Researcher: How does this nanobody sit on its target, a bacterial nucleoside phosphorylase domain-containing protein?

Starting design: QVQLQESGGGLVQAGGSLRLSCAASGFTFSDATMGWYRQAPGKEREFVAAIFSDGIKLYADSVKGRFTISRDNAKNTVYLQMNSLKPEDTAVYYCAAYAEIGGELGDYWGQGTQVTVSS

Target: MVQGIPLTGIIIATDLEAEPFIKALKMQEIEDRPFPVYGCDNIFLSISGIGKANAAMATAYMCSKFDPKWIMNLGAAGATQASRELGDIYHIEKVIEPDRPHPASGTPYVQIPDVLPGFKKAVLATQDRAVDDIETFRQIAPLADLVDMEGASVVQASKRFGKRCLLFKFVSDTPIHAGQRELIMEHVKHYGAPFCEFISNEVIPVLAPRNDKKRCYVLI

Structure prediction before any mutation:
């Protein structure tokens, strides 16, 4: 734990999504088990793996090991409407879990992240089953604007540790891209860079302040 | 109807102080996240500070230690105390709210108040 400096913990599911941040923030690997963890100044980034269990475990590890003030989940998401633009960036105001209905009501469980004014907002659906067909997109569209596989569990785990949690996602695919995994991965690579630039310039400095003009240093 | 009314801007010398106020109506103020943004001529609007419904505060790096956000739920008002002002703080300051109105969440903005810091 870095003494006297407020810490931000970033949770990202895959290497592909994390790579722009690791490069842009000049982060260095500090652990590789149980999860890869990269660090620079007062920012830690863990690559969780895909899905709710992985994301929740990585978030819990981040909270226990580094005791950050803030948790931030970043990554790609599918838009449920074909009219949304690839690369658009959203701040998540509400997360639902379509694959986890409440036993009594049948209504999906809901996780509410921390939300800042001034960013474009979306409702996110998180489930362990990847949404890769038009019919599933259509079923989720009345409930949420975006779909992913991690967001809800990061919020849930953060709350268990008393940590505040912000979610930002960028659109990597829409229903017209359903099932086109190679194309979607190209979108993640292409649009992940502008996403990294946005987060690095507009969000990270607010949560994890850096000394003026300083770069990441091995000492202090 | 949502209204956010900023006041307290003006001209001040570098090193001076100003206190901005934002009076809010048309939503449940105590449930809202309130914030301040600023926009200098020819630049994009930037985040300054936010205060959550439970009183937790967040600041842009450029203002930490100099600015303090606070809220008075009884008066439906959010404040920005600005100390040790610098010429680069010159901007129009906007009050912002993230709130639910008629079951719909959204961002709401004030008209802005000018702050000018002379060297």
């Amino acid at each position: 734990m870095v003494q006297g400096i407020p810490l931000t913990g970033i949770i990202i599911a895959t290497d592909l999504e994390a790579e722009p941040f690791i490069k842009a923030l000049k982060m260095q690997e500090i652990e590789d088990r149980p999860f890869p963890v990269y660090g620079c100044d007062n920012i830690f980034l863990s690559i969780s793996g895909i899905g709710k269990a992985n994301a929740a475990m990585a978030t819990a590890y981040m909270c226990s090991k580094f005791d950050p003030k803030w948790i931030m989940n970043l990554g790609a998401a599918g838009a449920t409407q074909a009219s949304r633009e690839l690369g658009d960036i959203y701040h998540i105001e509400k997360v639902i879990e379509p694959d986890r209905p409440h036993p009594a009501s049948g209504t999906p469980y809901v996780q509410i992240p921390d939300v800042l004014p001034g960013f474009k907002k979306a409702v996110l659906a998180t489930q362990d089953r990847a949404v890769d067909d038009i019919e599933t997109f259509r079923q989720i569209a009345p409930l949420a604007d975006l779909v992913d596989m991690e967001g809800a569990s990061v919020v849930q785990a953060s709350k268990r540790f008393g940590k505040r949690c912000l979610l930002f996602k960028f659109v990597s695919d829409t229903p017209i891209h359903a099932g086109q995994r190679e194309l979607i991965m190209e979108h993640v690579k292409h649009y992940g860079a502008p996403f990294c630039e946005f987060i690095s310039n507009e969000v990270i400095p607010v949560l994890a302040p850096r000394n003026d003009k300083k770069r990441c240093y091995v000492l202090i | 109807q949502v209204q956010l009314q900023e006041s307290g801007g003006g001209l001040v010398q570098a090193g001076g102080s100003l206190r901005l106020s934002c009076a809010a109506s048309g939503f449940t103020f105590s449930d809202a996240t309130m914030g301040w943004y600023r926009q200098a001529p020819g630049k994009e609007r930037e985040f300054v500070a936010a205060i959550f419904s439970d009183g937790i505060k967040l600041y842009a790096d450029s203002v930490k230690g100099r600015f303090t956000i606070s809220r008075d739920n009884a008066k439906n008002t959010v404040y920005l105390q600005m100390n040790s002002l610098k010429p680069e703080d010159t901007a129009v300051y906007y009050c912002a709210a993230y709130a639910e109105i008629g079951g719909e969440l959204g961002d709401y903005w004030g008209q802005g108040t000018q702050v000018t810091v002379s060297s």

Modeller: All structures and outcomes here come from comparing computed predictions, not from measurement. Numbering runs sequentially along each chain, without an antibody scheme.

The binder's Thr33, Tyr37, Ala96, Tyr98 and Asp107 surround Pro117 in a target loop. Nearby, its CDR2 residues Phe52 and Leu58 cover the target's Trp70 and Leu116, while its Asp54 forms a salt bridge with target Arg164.

Researcher: Binder Ile56 rests against target Arg164. Would one anticipate the I56Y mutant to bind less well than the start?

Modeller: No; one would anticipate better binding. Tyrosine keeps that contact and reaches target Trp70, so its larger side chain probably covers the patch more fully. Binder Asp61 also gains contact with target Arg210. This becomes the best design so far.

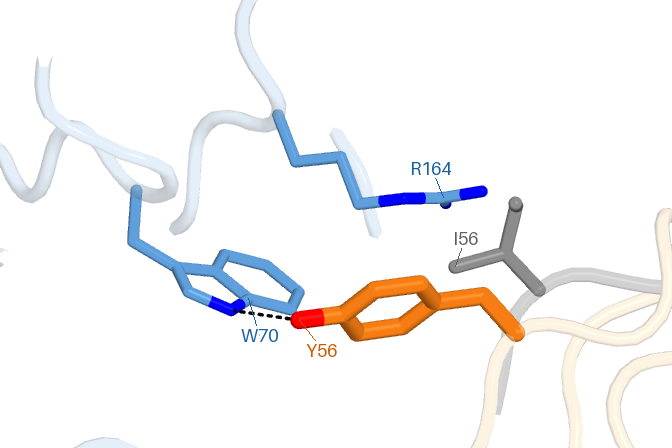
I56Y beside target Trp70 and Arg164, with the old side chain gray, the new one orange and target residues blue. Here and below, any dashes link polar atoms that lie close in one sampled model; a bond that most other predictions lack is treated as absent in the text.

Researcher: Does Y56F, changing the ring that lies against target Trp70 and Arg164, reduce affinity?

Modeller: Yes, predicted affinity decreases. Phenylalanine touches the same residues, so the contacts don't explain the drop, though the hydroxyl may suit these partly polar surroundings. The binder keeps Tyr56.

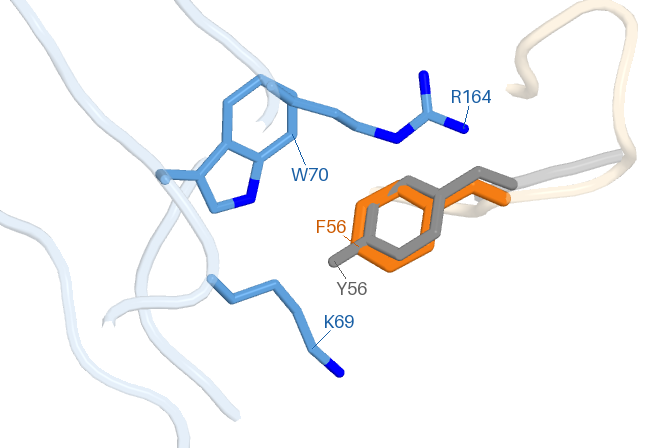
Y56F with target Lys69, Trp70 and Arg164.

Researcher: Binder Thr33 touches target Pro117, and binder Phe52 touches target Trp70 and Leu116. Classify T33L/F52Y as affinity-enhancing, affinity-reducing or neutral.

Modeller: Strongly affinity-reducing, as predicted, and neither mutation is kept. The mutant has no reliable placement on the target. Leucine might crowd the proline, or the new hydroxyl might sit badly in a hydrophobic patch, but the two effects can't be separated.

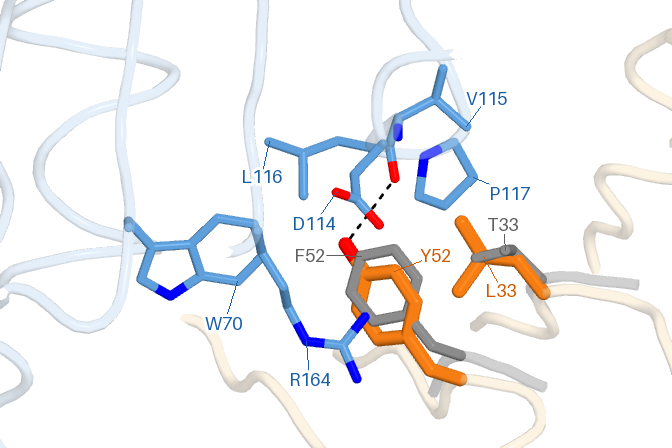
T33L/F52Y with target Trp70, Leu116 and Pro117.

Researcher: Binder Tyr56 lies against target Trp70 and Arg164. In CDR3, Tyr98 hydrogen-bonds to target Glu93 and touches the target's Val115, Pro117 and Lys121. What is the expected outcome of Y56L/Y98H?

Modeller: Probably improved binding. Leucine keeps both neighbours and adds target Lys69, while histidine preserves the hydrogen bond and the packing. The wider nonpolar contact may help, but neither mutation is tested alone. Both carry forward.

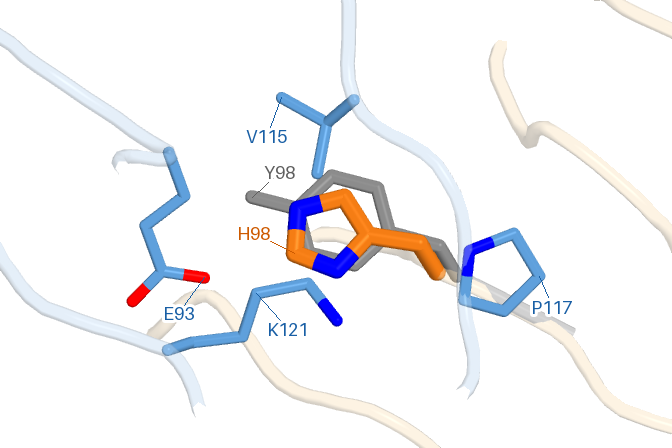
Y98H with target Glu93, Val115, Pro117 and Lys121.

Researcher: In CDR3, Leu105 leans on target Glu93 and Gly106 just grazes it. Does L105S/G106S weaken or strengthen the binder's grip?

Modeller: Neither, the predicted grip is essentially unchanged. In the binder, Ser105 only brushes that glutamate, Ser106 makes no lasting contact, and His98 loses its packing against it. Nonpolar contact there seems to matter little. The best design so far stays as it is.

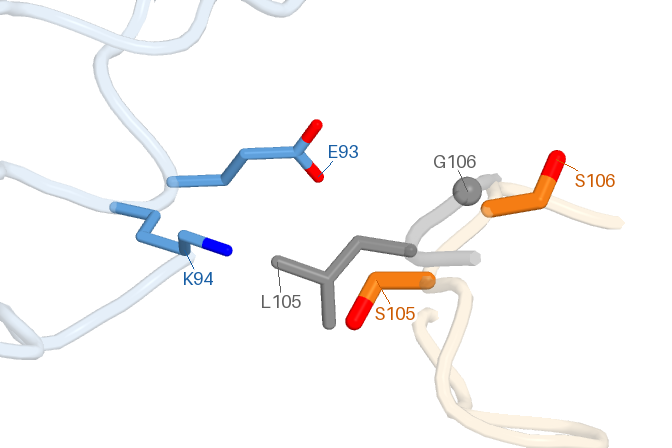
L105S/G106S near target Glu93 and Lys94.

Researcher: Binder Asp107 meets the target loop, touching Pro117, hydrogen-bonding to the Gly118 backbone and forming a salt bridge with Lys121. What is your best estimate: does D107N strengthen, weaken or preserve binding?

Modeller: Weakens it greatly, by this estimate, with no dependable bound arrangement. Asparagine is nearly the same size but neutral, which suggests that the charge pairing with the lysine matters. Aspartate stays.

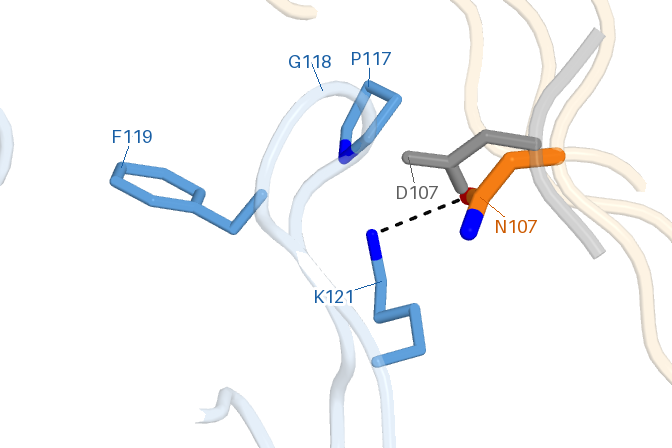
D107N with target Pro117, Gly118 and Lys121.

Researcher: Binder Leu56 touches target Lys69, Trp70 and Arg164, and binder His98 hydrogen-bonds to target Glu93. Would one anticipate L56Q/H98F to bind less well than the best design so far?

Modeller: Yes, much weaker binding is anticipated, and the pair is dropped. No trustworthy complex emerges. Phenylalanine cannot donate that hydrogen bond, and glutamine brings a polar amide to the tryptophan, so either could be responsible.

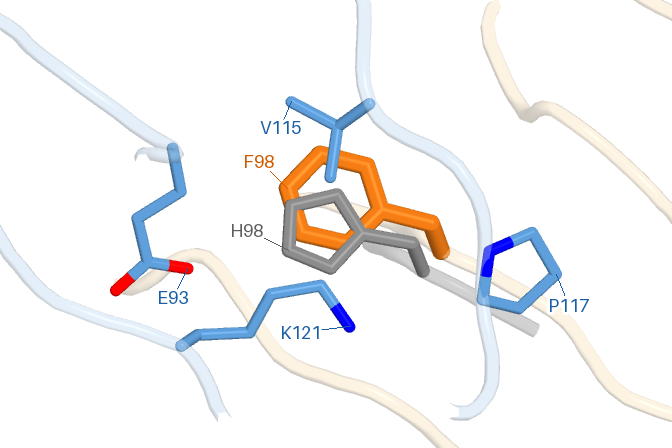
H98F with target Glu93, Val115, Pro117 and Lys121.

Researcher: Binder His98 and Leu105 both contact target Glu93, the histidine with a hydrogen bond. Does H98Y/L105S reduce affinity?

Modeller: No, modelled affinity increases. Tyrosine makes the same contacts as histidine, serine hardly reaches the glutamate, and binder Asp61 loses its contacts with target Arg210, none of which explains a gain. Since L105S is neutral alongside G106S, a better fit of the tyrosine ring is plausible, though unproven. Both mutations enter the best design so far.

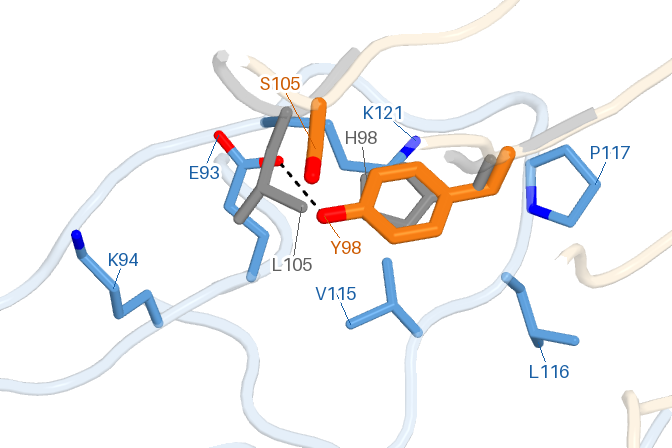
H98Y/L105S with target Glu93, Val115, Pro117 and Lys121.

Researcher: Ile101 in CDR3 has no consistent contact with the target. Would you class I101V as affinity-enhancing, affinity-reducing or neutral?

Modeller: Neutral, in the prediction. Valine doesn't engage the target either, so trimming this side chain presumably leaves the interface undisturbed. It isn't carried forward.

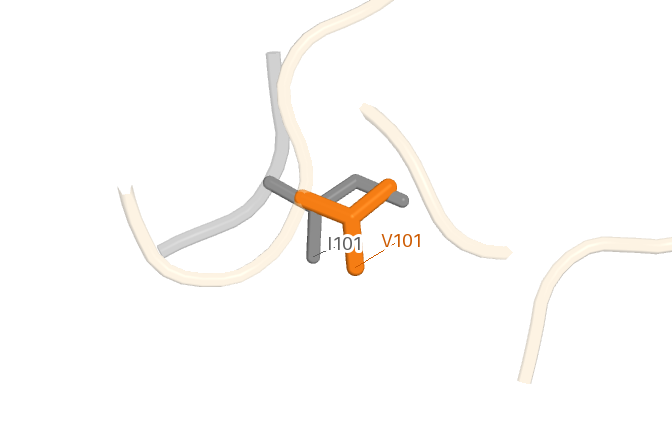
I101V, with no target residue close enough to draw.

Researcher: Binder Leu58 nestles among the target's Trp70, Leu116, Val206 and Leu207. What binding outcome is expected from L58F?

Modeller: Probably greatly diminished binding, with no convincing docked position. Phenylalanine is also hydrophobic, so the likely problem is shape: a larger, flat ring may not fit where branched leucine does. Leucine stays.

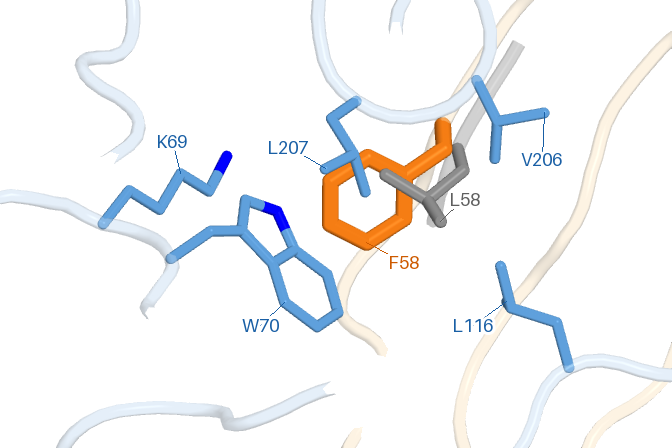
L58F with target Trp70, Leu116, Val206 and Leu207.

Researcher: Binder Leu56 spans target Lys69, Trp70 and Arg164, while binder Tyr98 hydrogen-bonds to target Glu93. Does L56I/Y98F weaken or strengthen the grip?

Modeller: It is predicted to weaken it sharply, so neither is kept. Isoleucine loses target Lys69, and phenylalanine retains the ring's packing without the hydrogen bond. Either loss could matter. New contacts from binder Phe52 to target Arg164 and binder Asp61 to target Pro209 apparently don't compensate.

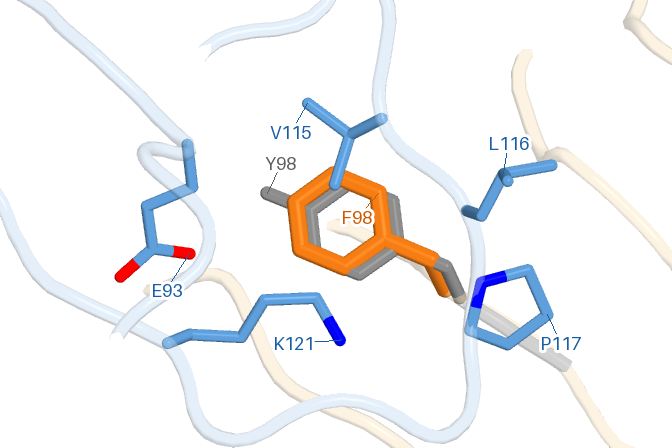
Y98F with target Glu93, Val115, Pro117 and Lys121.

Researcher: Binder Thr33 and Asp107 both touch target Pro117, and the aspartate also holds target Gly118 and Lys121. By your estimate, does T33F/D107L strengthen, weaken or preserve binding?

Modeller: Weakens it severely, by this estimate, and the mutant can't be placed with confidence. Leucine's side chain can make neither of aspartate's polar interactions, and phenylalanine may crowd the loop. Both are set aside.

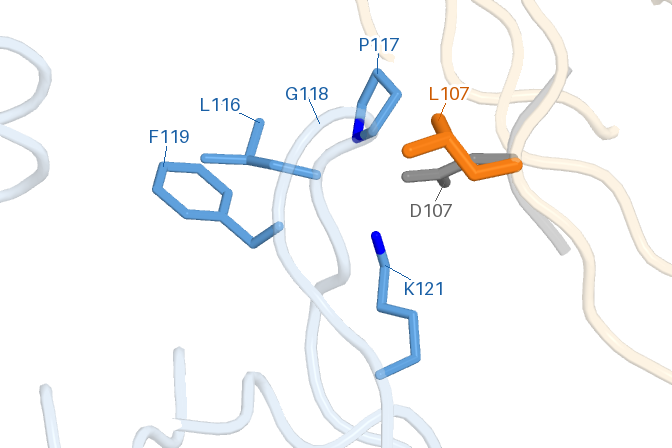
D107L, with the mutant laid onto the earlier design's pose, near target Pro117, Gly118 and Lys121.

Researcher: Binder Tyr59 skims target Pro205 and Val206, while binder Asp107 pairs with target Lys121. Would one anticipate Y59D/D107E to bind less well than the best design so far?

Modeller: Yes, far weaker binding is anticipated. The new aspartate remains peripheral, and glutamate keeps the salt bridge and backbone hydrogen bond. Binder Phe52 gains target Arg164, but binder Thr33 and Tyr98 lose target Pro117. The longer acid may nudge the loop away, although Y59D could contribute. Neither is retained.

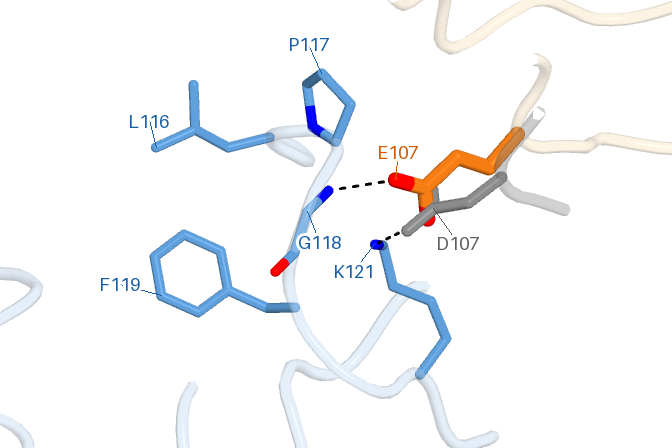
D107E with target Pro117, Gly118 and Lys121.

Researcher: Does L58I/D107E reduce affinity? It changes that same loop-binding aspartate, plus the leucine among target Trp70, Leu116, Val206 and Leu207.

Modeller: Yes, computed affinity falls steeply, and the pair is dropped. Isoleucine misses target Leu207, while binder Lys64 gains a hydrogen bond to the backbone of target Pro205. Glutamate again keeps its partners, and binder Thr33 again loses target Pro117. That repetition suggests the acid's length matters, though D107E never appears alone.

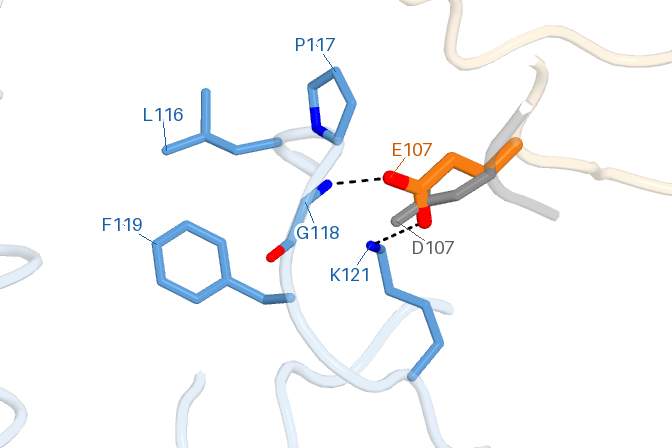
D107E beside the target loop from Leu116 to Lys121.

Researcher: Binder Leu56 and Leu58 share target Trp70, and between them also reach the target's Lys69, Arg164, Leu116, Val206 and Leu207. Classify L56Y/L58A as affinity-enhancing, affinity-reducing or neutral.

Modeller: Strongly affinity-reducing, as modelled. Tyrosine hydrogen-bonds to target Trp70 but loses target Lys69, and alanine touches only target Val206. Alanine probably leaves a hydrophobic gap, though the tyrosine may share the cost. Both leucines stay.

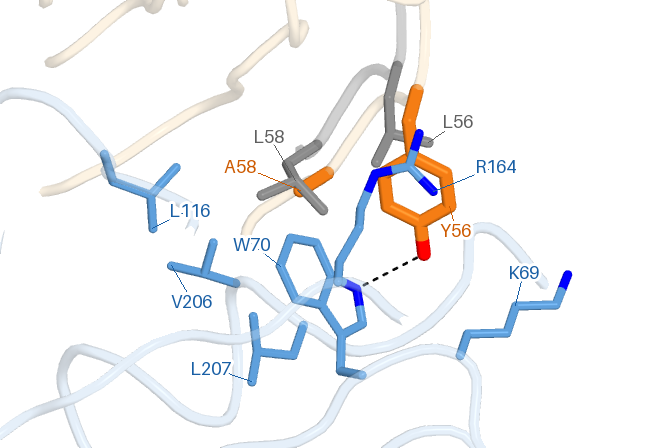
L56Y/L58A with target Trp70, Leu116, Arg164, Val206 and Leu207.

Researcher: Binder Ala50 only grazes target Leu116, while binder Asp107 holds target Pro117, Gly118 and Lys121. What is the expected outcome of A50Y/D107T?

Modeller: Probably much diminished binding. Tyrosine contacts the target's Leu116, Pro117 and Val206 and hydrogen-bonds to the proline's backbone, but binder Leu58 loses target Leu116 and Leu207. Threonine keeps its loop contacts, with a hydrogen bond replacing the salt bridge. Disturbed packing, lost charge or both may outweigh the additions, and neither mutation is kept.

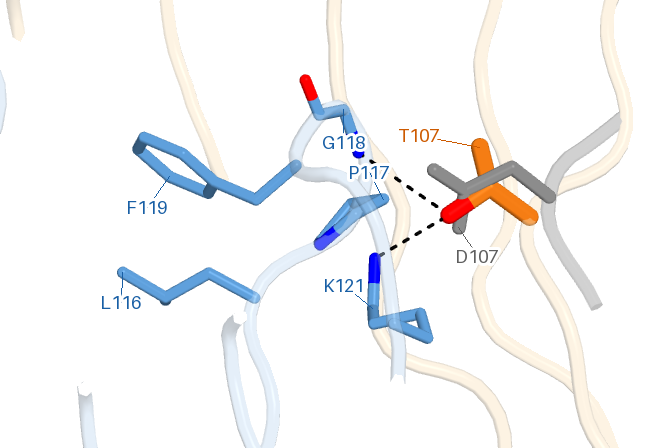
D107T with target Pro117, Gly118 and Lys121.

Researcher: Binder Ala97 lightly brushes target Pro117, beside the salt bridge from binder Asp107 to target Lys121. Does A97M/D107Y weaken or strengthen the grip?

Modeller: It weakens the predicted grip greatly, leaving no credible binding geometry. Both replacements add bulk near the loop, and tyrosine removes the charge, so crowding and a lost salt bridge are both plausible. Neither carries forward.

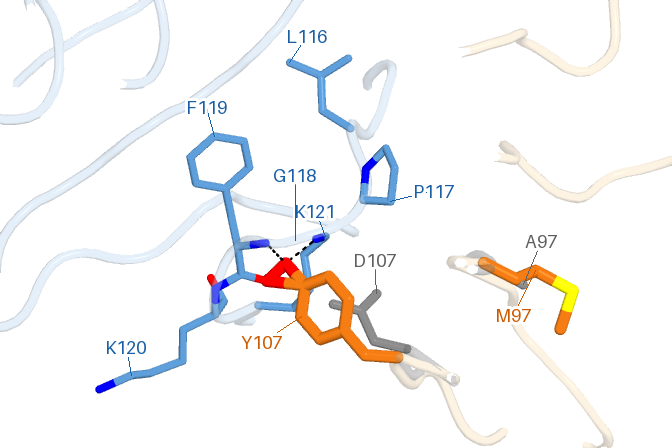
A97M/D107Y with target Pro117, Gly118 and Lys121.

Researcher: Which design ranks highest overall?

Modeller: The one reached with H98Y/L105S, which differs from the start by I56L/L105S. Its predicted binding is far better than the start's, and its interface is modelled with confidence.

Its sequence: QVQLQESGGGLVQAGGSLRLSCAASGFTFSDATMGWYRQAPGKEREFVAAIFSDGLKLYADSVKGRFTISRDNAKNTVYLQMNSLKPEDTAVYYCAAYAEIGGESGDYWGQGTQVTVSS

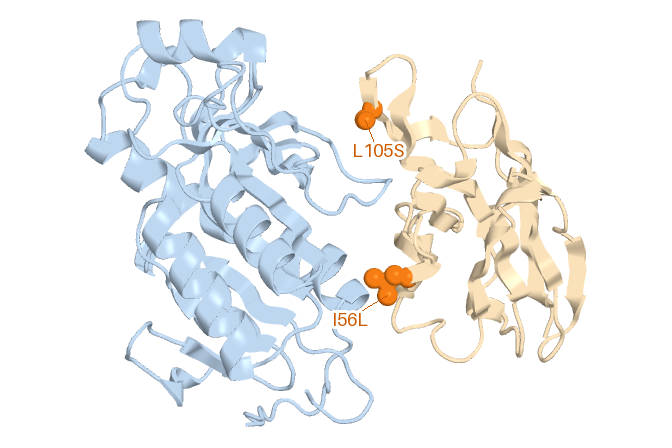
The whole final complex, with the target pale blue, the binder pale orange and the I56L/L105S side chains as orange spheres.

Researcher: What does this target want from a binder?

Modeller: The predictions favor a close fit around the target's Pro117 and Gly118, supplied by the binder's Thr33, Tyr37, Ala96, Tyr98, Asp107 and Trp109. Binder position 107 appears to need a short acid facing target Lys121: even asparagine fares far worse, as do both mutants containing glutamate. At binder position 98, they favor a ring that can hydrogen-bond to target Glu93, with tyrosine in the top design.

On the neighbouring hydrophobic patch, they favor the binder's Phe47 and Phe52, with its Leu58 filling the space between target Trp70, Leu116, Val206 and Leu207. At the edge, binder Leu56 spans target Lys69, Trp70 and Arg164, and binder Asp54 pairs with that arginine.

Binder positions 101, 105 and 106 seem tolerant of the small side chains tried. The predictions argue against removing the charge at 107, enlarging or shrinking the leucine at 58 and, on the evidence of paired mutations, losing the hydrogen bond at 98 or adding bulk at 33, 50 or 97.